A binder for this site, on a nuclear transport factor 2 family protein from Congregibacter sp., faces a mixed chemical problem: it must cover aromatic and aliphatic side chains while accommodating the charged and polar groups among them. Our starting point is a helical minibinder of 79 residues.

Target sequence: MSNADSHLEVAKRFLNALNNNDGDEVRAVYHPDATIWHSFHPGGYQSIDDNVKTLNWMHRKLPKLSYNIVRLESLADGYLQQHVLRGEMEDGTAVELYACAICTVKDGRIHKLEEYLDPSQVAALQN

Starting binder: SEEEQEDDDVKQDLMFLYAYVHWMLKQRSIENGGDGKVDLNDLEKEMEKILRKQYKGNKRYLKKLLKRLRKEFKKLRAQ

The predicted pose of the binder on its target:
């Protein structure tokens, strides 16, 4: 299996875990030393445990939540993923959150995740 | 437990509200001819205003949110 193939397998494994709200699988995909960064947070960094809590919260907030790939590309040391989080608030309001994530892969697991999210689209989550 | 989930939800609610309000204040600054920098005191006050309006009917949860909000901003000011 090529490095490129292994990077994309990690990305797909992670995506499946996210779509299934499978926190145990999310933890398994992360390298224990993983760093997780989000452009919208002032300190930026999040622990693996907090990342799983964010996922759980997103699924509770958006009962029909799905992660939809726009673009997935292998990089020398990981992958680039553009995706849309689609869902519906309890009151029926449709939500689309566009995101771009750049990940480093080490030992078949995510070692670094850097996510850019459009904060103007977060407004729908404020109901 | 339900208490642990509620504490987690408080953190997440504040994280996403921070992102939105920070962006909103930045755009407001730019629209008014400013440099787009966001003052932490203005940010905290605007977040509190929104939380009080949004959680008007849930005073217990609002109290937890505001307590955590003050704690998080104390950390931010210490950086």
């Amino acid at each position: 299996m090529s490095n490129a193939d292994s990077h994309l397998e990690v990305a797909k494994r992670f995506l499946n875990a996210l779509n299934n709200n499978d926190g145990d699988e999310v933890r398994a995909v992360y390298h224990p030393d993983a760093t997780i960064w989000h452009s919208f947070h002032p300190g930026g960094y999040q622990s693996i445990d907090d990342n799983v809590k964010t996922l759980n919260w997103m699924h509770r907030k958006l009962p029909k939540l799905s992660y939809n790939i726009v673009r997935l590309e292998s990089l020398a040391d990981g992958y680039l993923q553009q995706h849309v989080l689609r869902g519906e608030m309890e009151d029926g309001t449709a939500v689309e959150l566009y995101a771009c994530a750049i990940c480093t892969v080490k030992d078949g697991r995510i070692h670094k995740l850097e996510e850019y999210l459009d904060p103007s689209q977060v407004a729908a989550l404020q109901n | 437990s339900e208490e642990e989930q509620e504490d987690d939800d408080v953190k997440q609610d504040l994280m996403f509200l921070y992102a939105y309000v920070h962006w909103m204040l930045k755009q407001r600054s730019i629209e008014n001819g400013g440099d787009g920098k966001v003052d932490l005191n203005d940010l905290e006050k605007e977040m509190e205003k929104i939380l009080r309006k949004q959680y008007k009917g849930n005073k217990r949860y609002l109290k937890k949110l505001l307590k955590r909000l003050r704690k998080e901003f104390k950390k931010l000011r210490a950086q």

The binder's first helix lies against the target's hydrophobic Phe40, Trp57, Met58, Val122 and Leu125, with the target's Lys53, Arg60 and Lys61 nearby. Every structure and every shift in binding here is computed, not measured. Each variant makes two changes to the binder and is compared with the incumbent, the best design so far.

The first variant changes phenylalanine 16 to valine and tyrosine 20 to arginine. Phe16 sits among the target's hydrophobic residues, and Tyr20 lies against its Ala123 and Gln126. If these changes go ahead, the incumbent is predicted to be roughly matched, so it stays. Valine touches the target's Trp57, Val122 and Gln126 but loses Phe40. A hydrogen bond from Arg20 to Gln126 may compensate, as may a new contact between binder His22 and target Pro42.

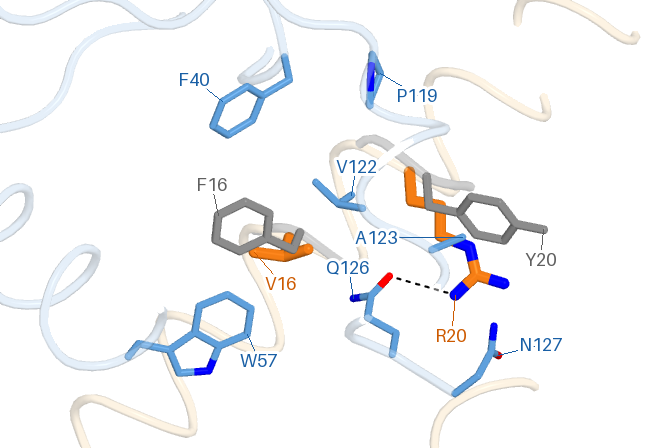
Phenylalanine 16 to valine and tyrosine 20 to arginine near target Phe40, Trp57 and Gln126, with old side chains gray, new ones orange and target residues blue. Here and below, any dashes link polar atoms that lie close in one sampled model; the text follows the consensus of the predictions, so the two can differ.

Next come leucine 17 to phenylalanine and leucine 76 to proline. Leu17 rests on the target's Gln126, while Leu76, in the third helix, has no steady partner. It seems that the pair is unfavorable to predicted binding. No reliable pose emerges; the ring may crowd the interface, or proline may disrupt its helix.

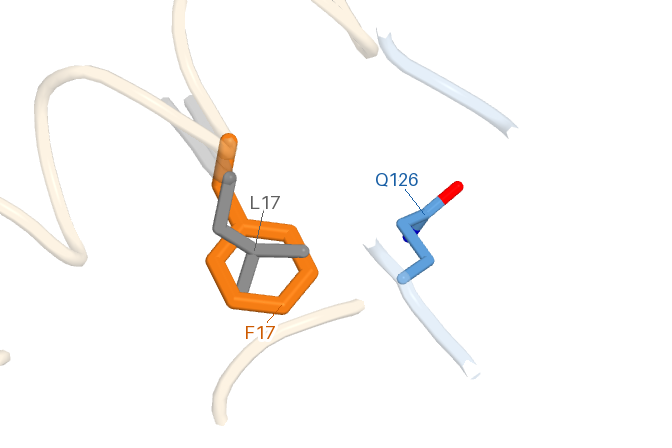
Leucine 17 to phenylalanine beside target Gln126.

Now aspartate 9 to glycine accompanies tyrosine 20 to arginine. Asp9 touches the target's Trp57 and forms a salt bridge with Arg60; Tyr20 meets Ala123 and Gln126. Here the changes lower predicted binding, and the pose is uncertain. Since Arg20 was tolerated earlier, suspicion falls on glycine, which removes the charge and tends to loosen helices.

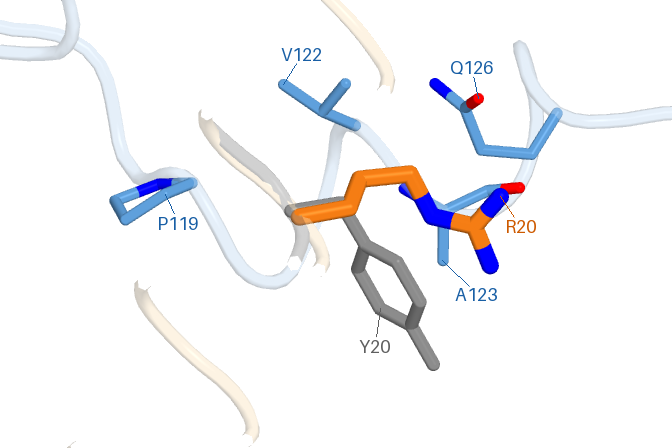
Tyrosine 20 to arginine, overlaid on the incumbent's pose, near target Ala123 and Gln126.

Consider phenylalanine 16 to isoleucine, at the hydrophobic patch, with leucine 76 to isoleucine, which alters a residue lacking steady target contact. By the model's reckoning, this variant is a weaker binder than the incumbent. It cannot be placed reliably, and size alone is a poor explanation, since the variant with the smaller valine held its ground.

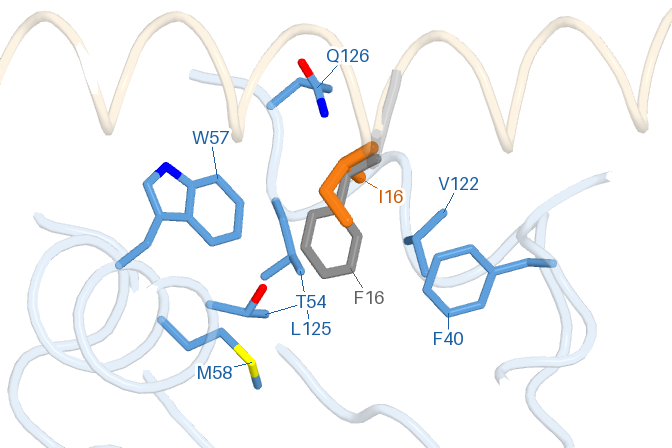
Phenylalanine 16 to isoleucine among target Phe40, Trp57, Met58 and Leu125.

Another variant changes tyrosine 18 to histidine and glutamine 54 to methionine. Tyr18 lies on the target's Pro42; Gln54, in the second helix, touches Asn127 and hydrogen-bonds to the backbone of Gln126. My guess from the prediction is that binding is about unchanged, and the incumbent stays. Histidine still offers Pro42 a ring, and methionine's contact with Gln126 may offset the lost hydrogen bond.

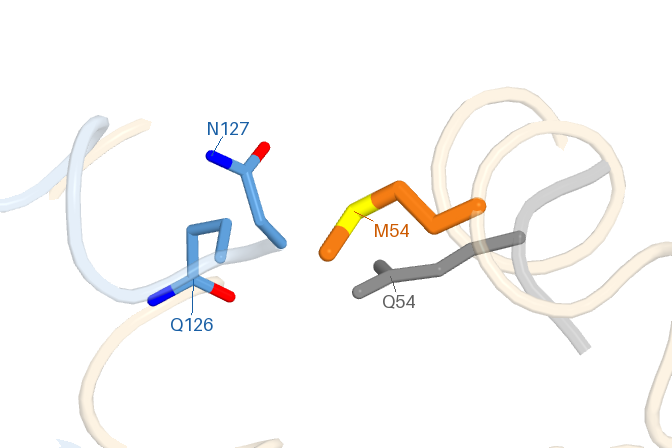
Glutamine 54 to methionine near target Gln126 and Asn127.

Take glutamine 12 to asparagine with leucine 76 to arginine. Gln12 hydrogen-bonds to the target's Thr54 and lies against Trp57, whereas Leu76 has no regular contact. What the pair does to predicted binding is strengthen it greatly, and this variant becomes the incumbent. Asn12 keeps the same partners, and Arg76 only grazes the target's Pro42. The shorter amide may fit more snugly, but these contacts do not explain so large a gain.

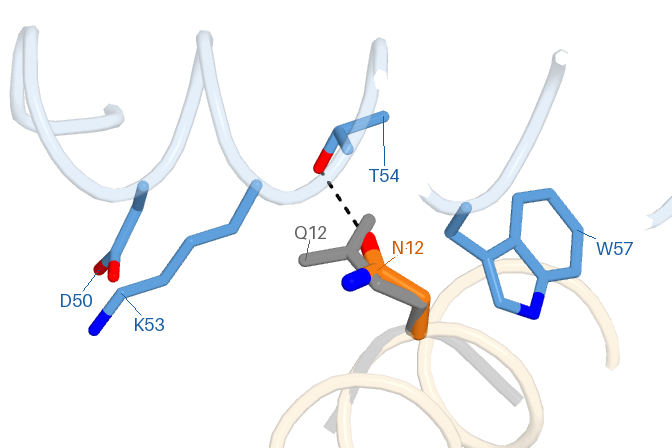
Glutamine 12 to asparagine beside target Thr54 and Trp57.

From this incumbent, we change asparagine 12 to aspartate and phenylalanine 16 to glutamine. Asn12 bonds to the target's Thr54, and Phe16 fills the adjoining hydrophobic patch. If these go ahead, the incumbent is expected to remain the better binder. The pose shifts: Gln16 takes over the bond to Thr54, Asp12 makes only glancing contacts, and binder Asp8 loses target Lys53. Two more polar side chains probably suit this oily surface poorly.

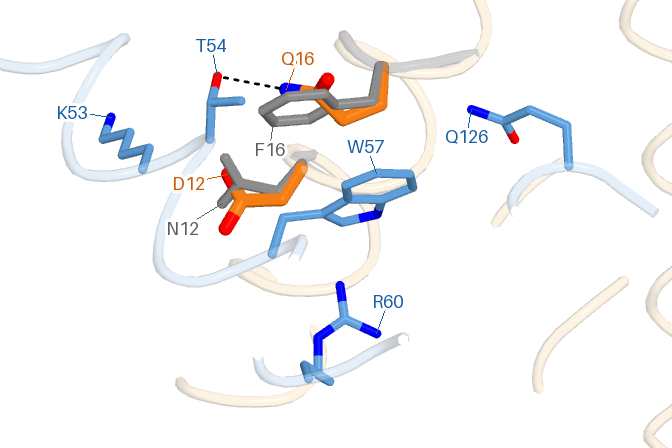
Phenylalanine 16 to glutamine and asparagine 12 to aspartate near target Thr54 and Trp57, with the old binder overlaid on the variant's pose.

The next changes are asparagine 12 to lysine, at the contact with target Thr54, and tryptophan 23 to tyrosine, where the indole covers target Pro119 and Ser120. It seems that together they are strongly unfavorable to modelled binding. No dependable pose results. Lysine may be repelled by the target's Lys53, and tyrosine offers less surface.

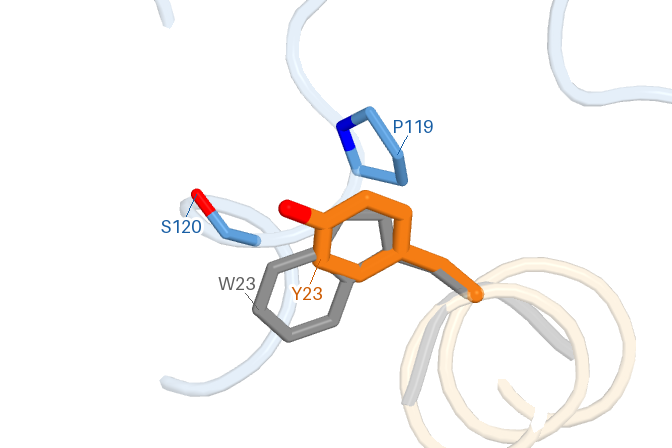
Tryptophan 23 to tyrosine, overlaid on the incumbent's pose, beside target Pro119 and Ser120.

Near the binder's amino terminus, we change glutamine 5 to leucine and aspartate 8 to glutamate. Gln5 rests on the target's Arg60, and Asp8 pairs with Lys53. Here the changes sharply lower predicted binding. Leucine hardly reaches Arg60, and glutamate touches Lys53 without the salt bridge, suggesting that side-chain length matters as well as charge.

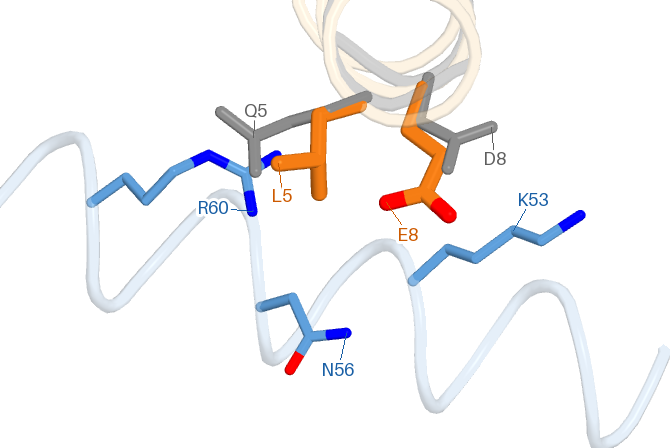
Aspartate 8 to glutamate and glutamine 5 to leucine near target Lys53 and Arg60.

Now methionine 15 to glutamine joins glutamine 54 to leucine. Met15 lies against the target's Phe40 and His41, and Gln54 bonds to the Gln126 backbone. By the model's reckoning, this variant binds more weakly than the incumbent. Gln15 hydrogen-bonds to His41 but leaves Phe40, and Leu54 simply touches Gln126. Binder Tyr55 gains a bond to target Lys61, yet the new polar contacts apparently cannot repay the losses.

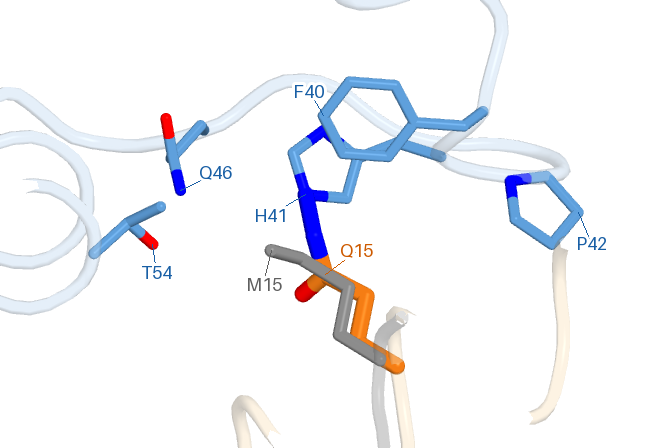
Methionine 15 to glutamine near target Phe40 and His41.

Methionine 15 to glutamine returns, this time with aspartate 13 to asparagine. Met15 covers the target's Phe40 and His41; Asp13 hydrogen-bonds to Trp57 and pairs with Lys61. My guess, following the prediction, is that these changes weaken binding. Asn13 loses both interactions, and Gln15 again leaves Phe40. That repeated loss suggests position 15 needs a nonpolar side chain, though neither variant isolates it.

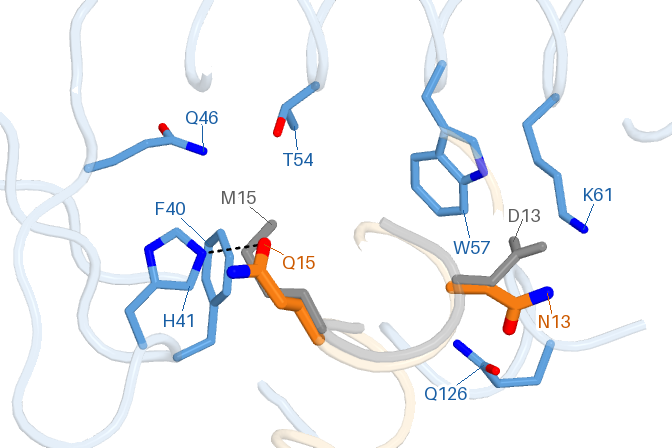
Methionine 15 to glutamine and aspartate 13 to asparagine near target Phe40, His41, Trp57 and Lys61.

We next change lysine 11 to phenylalanine and leucine 17 to phenylalanine. In the incumbent, Lys11 forms a salt bridge with the target's Asp50, and Leu17 touches Gln126. What this does to computed binding is weaken it severely. The pose is unresolved, as it was with Phe17 before; bulk there may be unwelcome, and Phe11 cannot form a salt bridge.

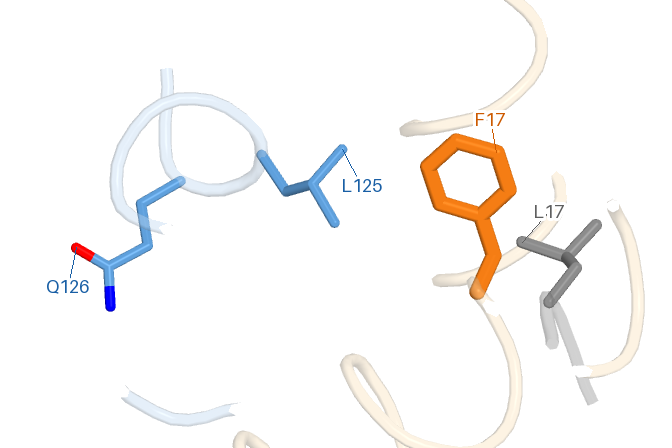
Leucine 17 to phenylalanine near target Leu125 and Gln126.

Then come leucine 17 to serine, at the contact with target Gln126, and isoleucine 50 to arginine, a second-helix position with no steady partner. If these go ahead, the incumbent is predicted to be outperformed, so the variant replaces it. Both new residues only brush Gln126, while binder Tyr20 gains target Ser120 and binder Tyr55 bonds to target Lys61. A smaller residue at 17 may let the helix settle, although Arg50 could also contribute.

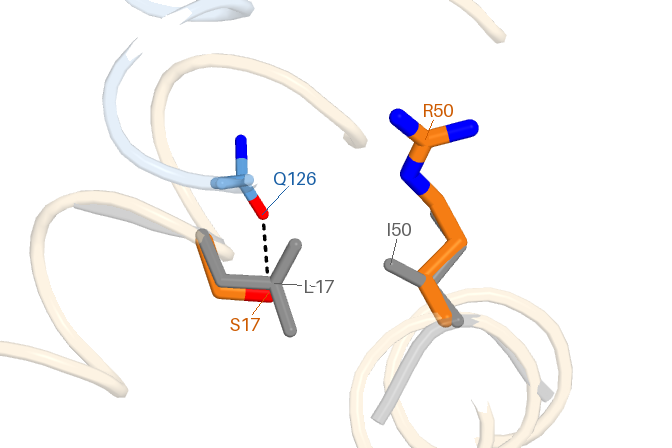
Leucine 17 to serine and isoleucine 50 to arginine around target Gln126.

The following variant changes aspartate 9 to valine and tryptophan 23 to valine. Asp9 meets the target's Trp57 and Arg60, and Trp23 covers Pro119 and Ser120. It seems that this pair is highly unfavorable to predicted binding. The binder adopts a different pose, with Val9 on the target's Tyr98 and Val23 on its Leu75. Plausibly, the helix has lost an anchor at each end of its contact face.

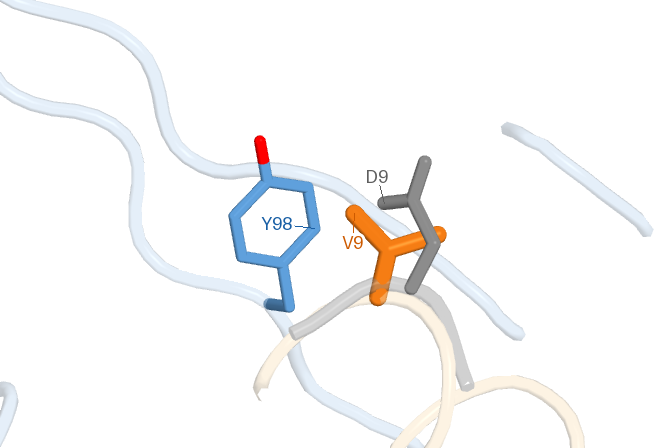
Aspartate 9 to valine beside target Tyr98, with the old binder overlaid on the variant's pose.

Consider glutamine 5 to arginine, next to target Arg60, with tryptophan 23 to phenylalanine, over target Pro119 and Ser120. Here the changes lower modelled binding. Both residues keep their partners, but Arg5 brings like charges together and Phe23 is a smaller ring. Either could be responsible.

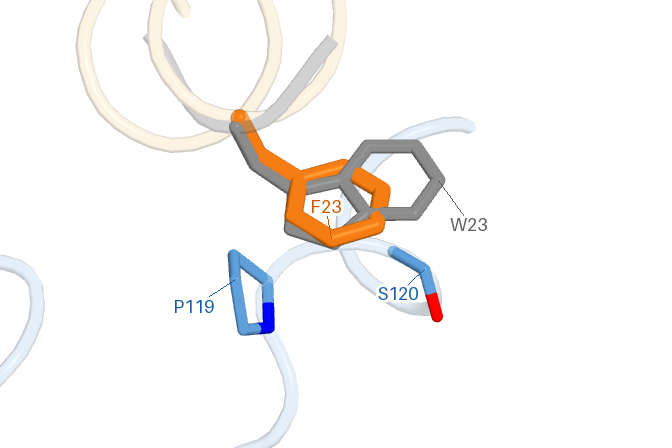
Tryptophan 23 to phenylalanine against target Pro119 and Ser120.

Now we change phenylalanine 16 to tryptophan and tyrosine 55 to phenylalanine. Phe16 contacts the target's Phe40, Thr54, Trp57, Met58 and Leu125, while Tyr55 bonds to Lys61. By the model's reckoning, this variant is the stronger binder, and it becomes the incumbent. Trp16 gives up Thr54 but adds Leu117, Val122 and a main-chain hydrogen bond to Gln126. Binder Phe55 and Asp13 lose their bonds to target Lys61, so fuller coverage of the hydrophobic patch is the likelier source of the gain.

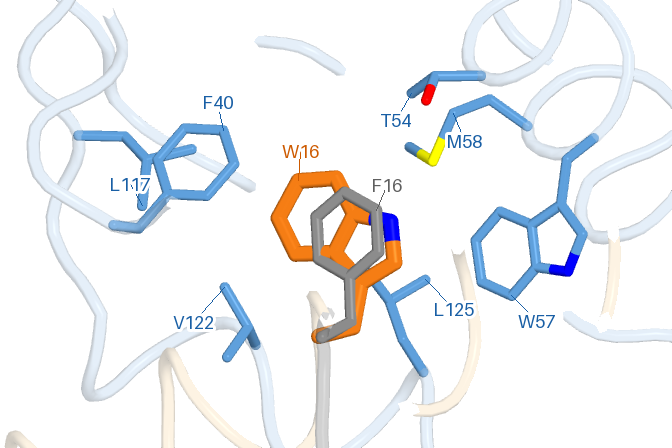
Phenylalanine 16 to tryptophan among target Phe40, Trp57, Met58, Leu117, Val122 and Leu125.

Take aspartate 8 to alanine with aspartate 13 to glutamine. Asp8 pairs with the target's Lys53, while Asp13 now only skims Trp57 and Lys61. My guess from the calculation is that binding weakens greatly. Ala8 has no stable contact, Gln13 grazes the target's Arg71, and binder Trp16 loses target Leu117. Removing two acids from a positively charged neighborhood probably unseats the helix.

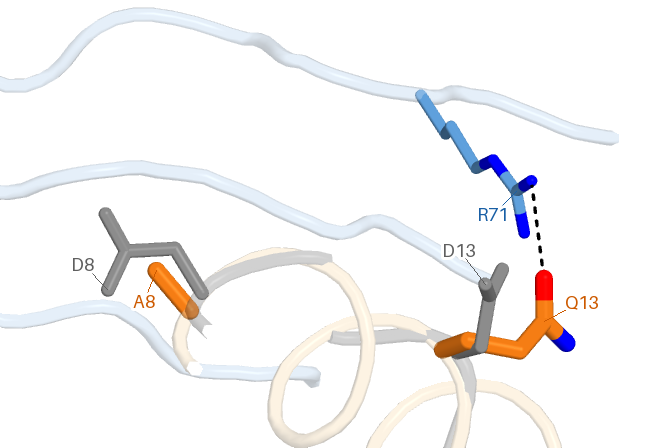
Aspartate 13 to glutamine and aspartate 8 to alanine, with target Arg71 drawn and the old binder overlaid on the variant's pose.

Next are glutamine 54 to glycine and arginine 76 to serine. Gln54 bonds to the backbone of the target's Gln126, and Arg76 now rests on Pro42. What these changes do to predicted binding is leave it about as is, and the incumbent stays. Gly54 makes only faint contact and Ser76 nothing steady, while binder Asp13 regains target Trp57 and Lys61. The lost contacts may be minor, or that recovery may offset them.

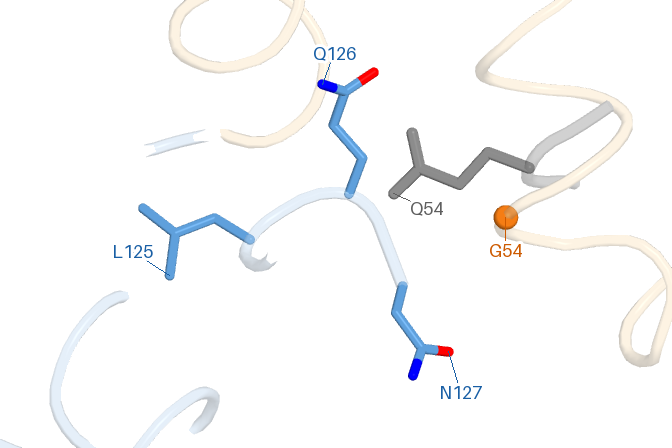
Glutamine 54 to glycine near target Gln126 and Asn127.

We also change serine 17 to leucine and arginine 76 to leucine, restoring starting residues where serine brushes target Gln126 and arginine meets target Pro42. If these go ahead, the incumbent is expected to be the better binder. Leu17 again rests on Gln126, and Leu76 leaves Pro42. Because Ser76 was tolerated without that contact, the cost may lie in bulk at 17 or hydrophobicity at 76.

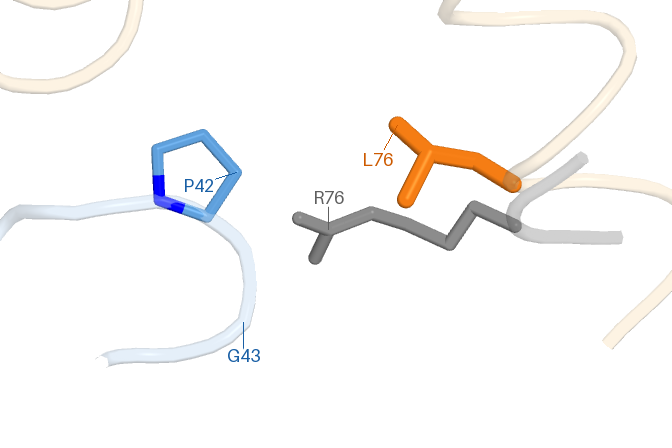
Arginine 76 to leucine near target Pro42 and Gly43.

The best design overall carries Asn12, Trp16, Ser17, Arg50, Phe55 and Arg76. It is predicted to bind far better than the start, with a confidently modelled interface.

Final binder: SEEEQEDDDVKNDLMWSYAYVHWMLKQRSIENGGDGKVDLNDLEKEMEKRLRKQFKGNKRYLKKLLKRLRKEFKKRRAQ

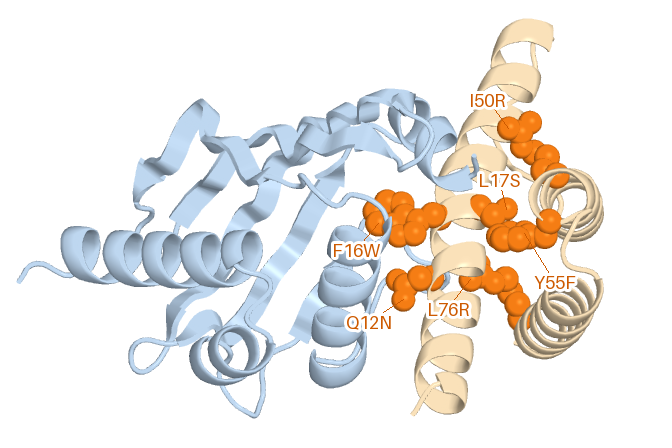
The final complex, with the target pale blue, the binder pale orange and side chains that differ from the start as orange spheres.

What does this target want? The predictions favor a helix with a hydrophobic center and well-placed charges, though paired changes leave individual credit uncertain. At the center, they favor binder Trp16 against the target's Phe40, Trp57, Met58 and neighboring aliphatic residues, with binder Met15 and Ala19 also covering Phe40. Binder Asn12 supplies a short, neutral amide for target Thr54, and binder Trp23 a broad ring for target Pro119 and Ser120. Among the charges, they favor keeping binder Asp8 opposite target Lys53, Asp9 opposite Arg60, Lys11 opposite Asp50 and Asp13 near Lys61.

Binder position 17 appears to prefer a small residue and 76 a polar one, while 18, 20 and 54 allow some variation. The predictions argue against a charge at 12, glutamine at 15 or 16, phenylalanine at 17, smaller side chains at 23, replacing Gln5 with leucine or arginine, and stripping away the acids that face the target's basic residues.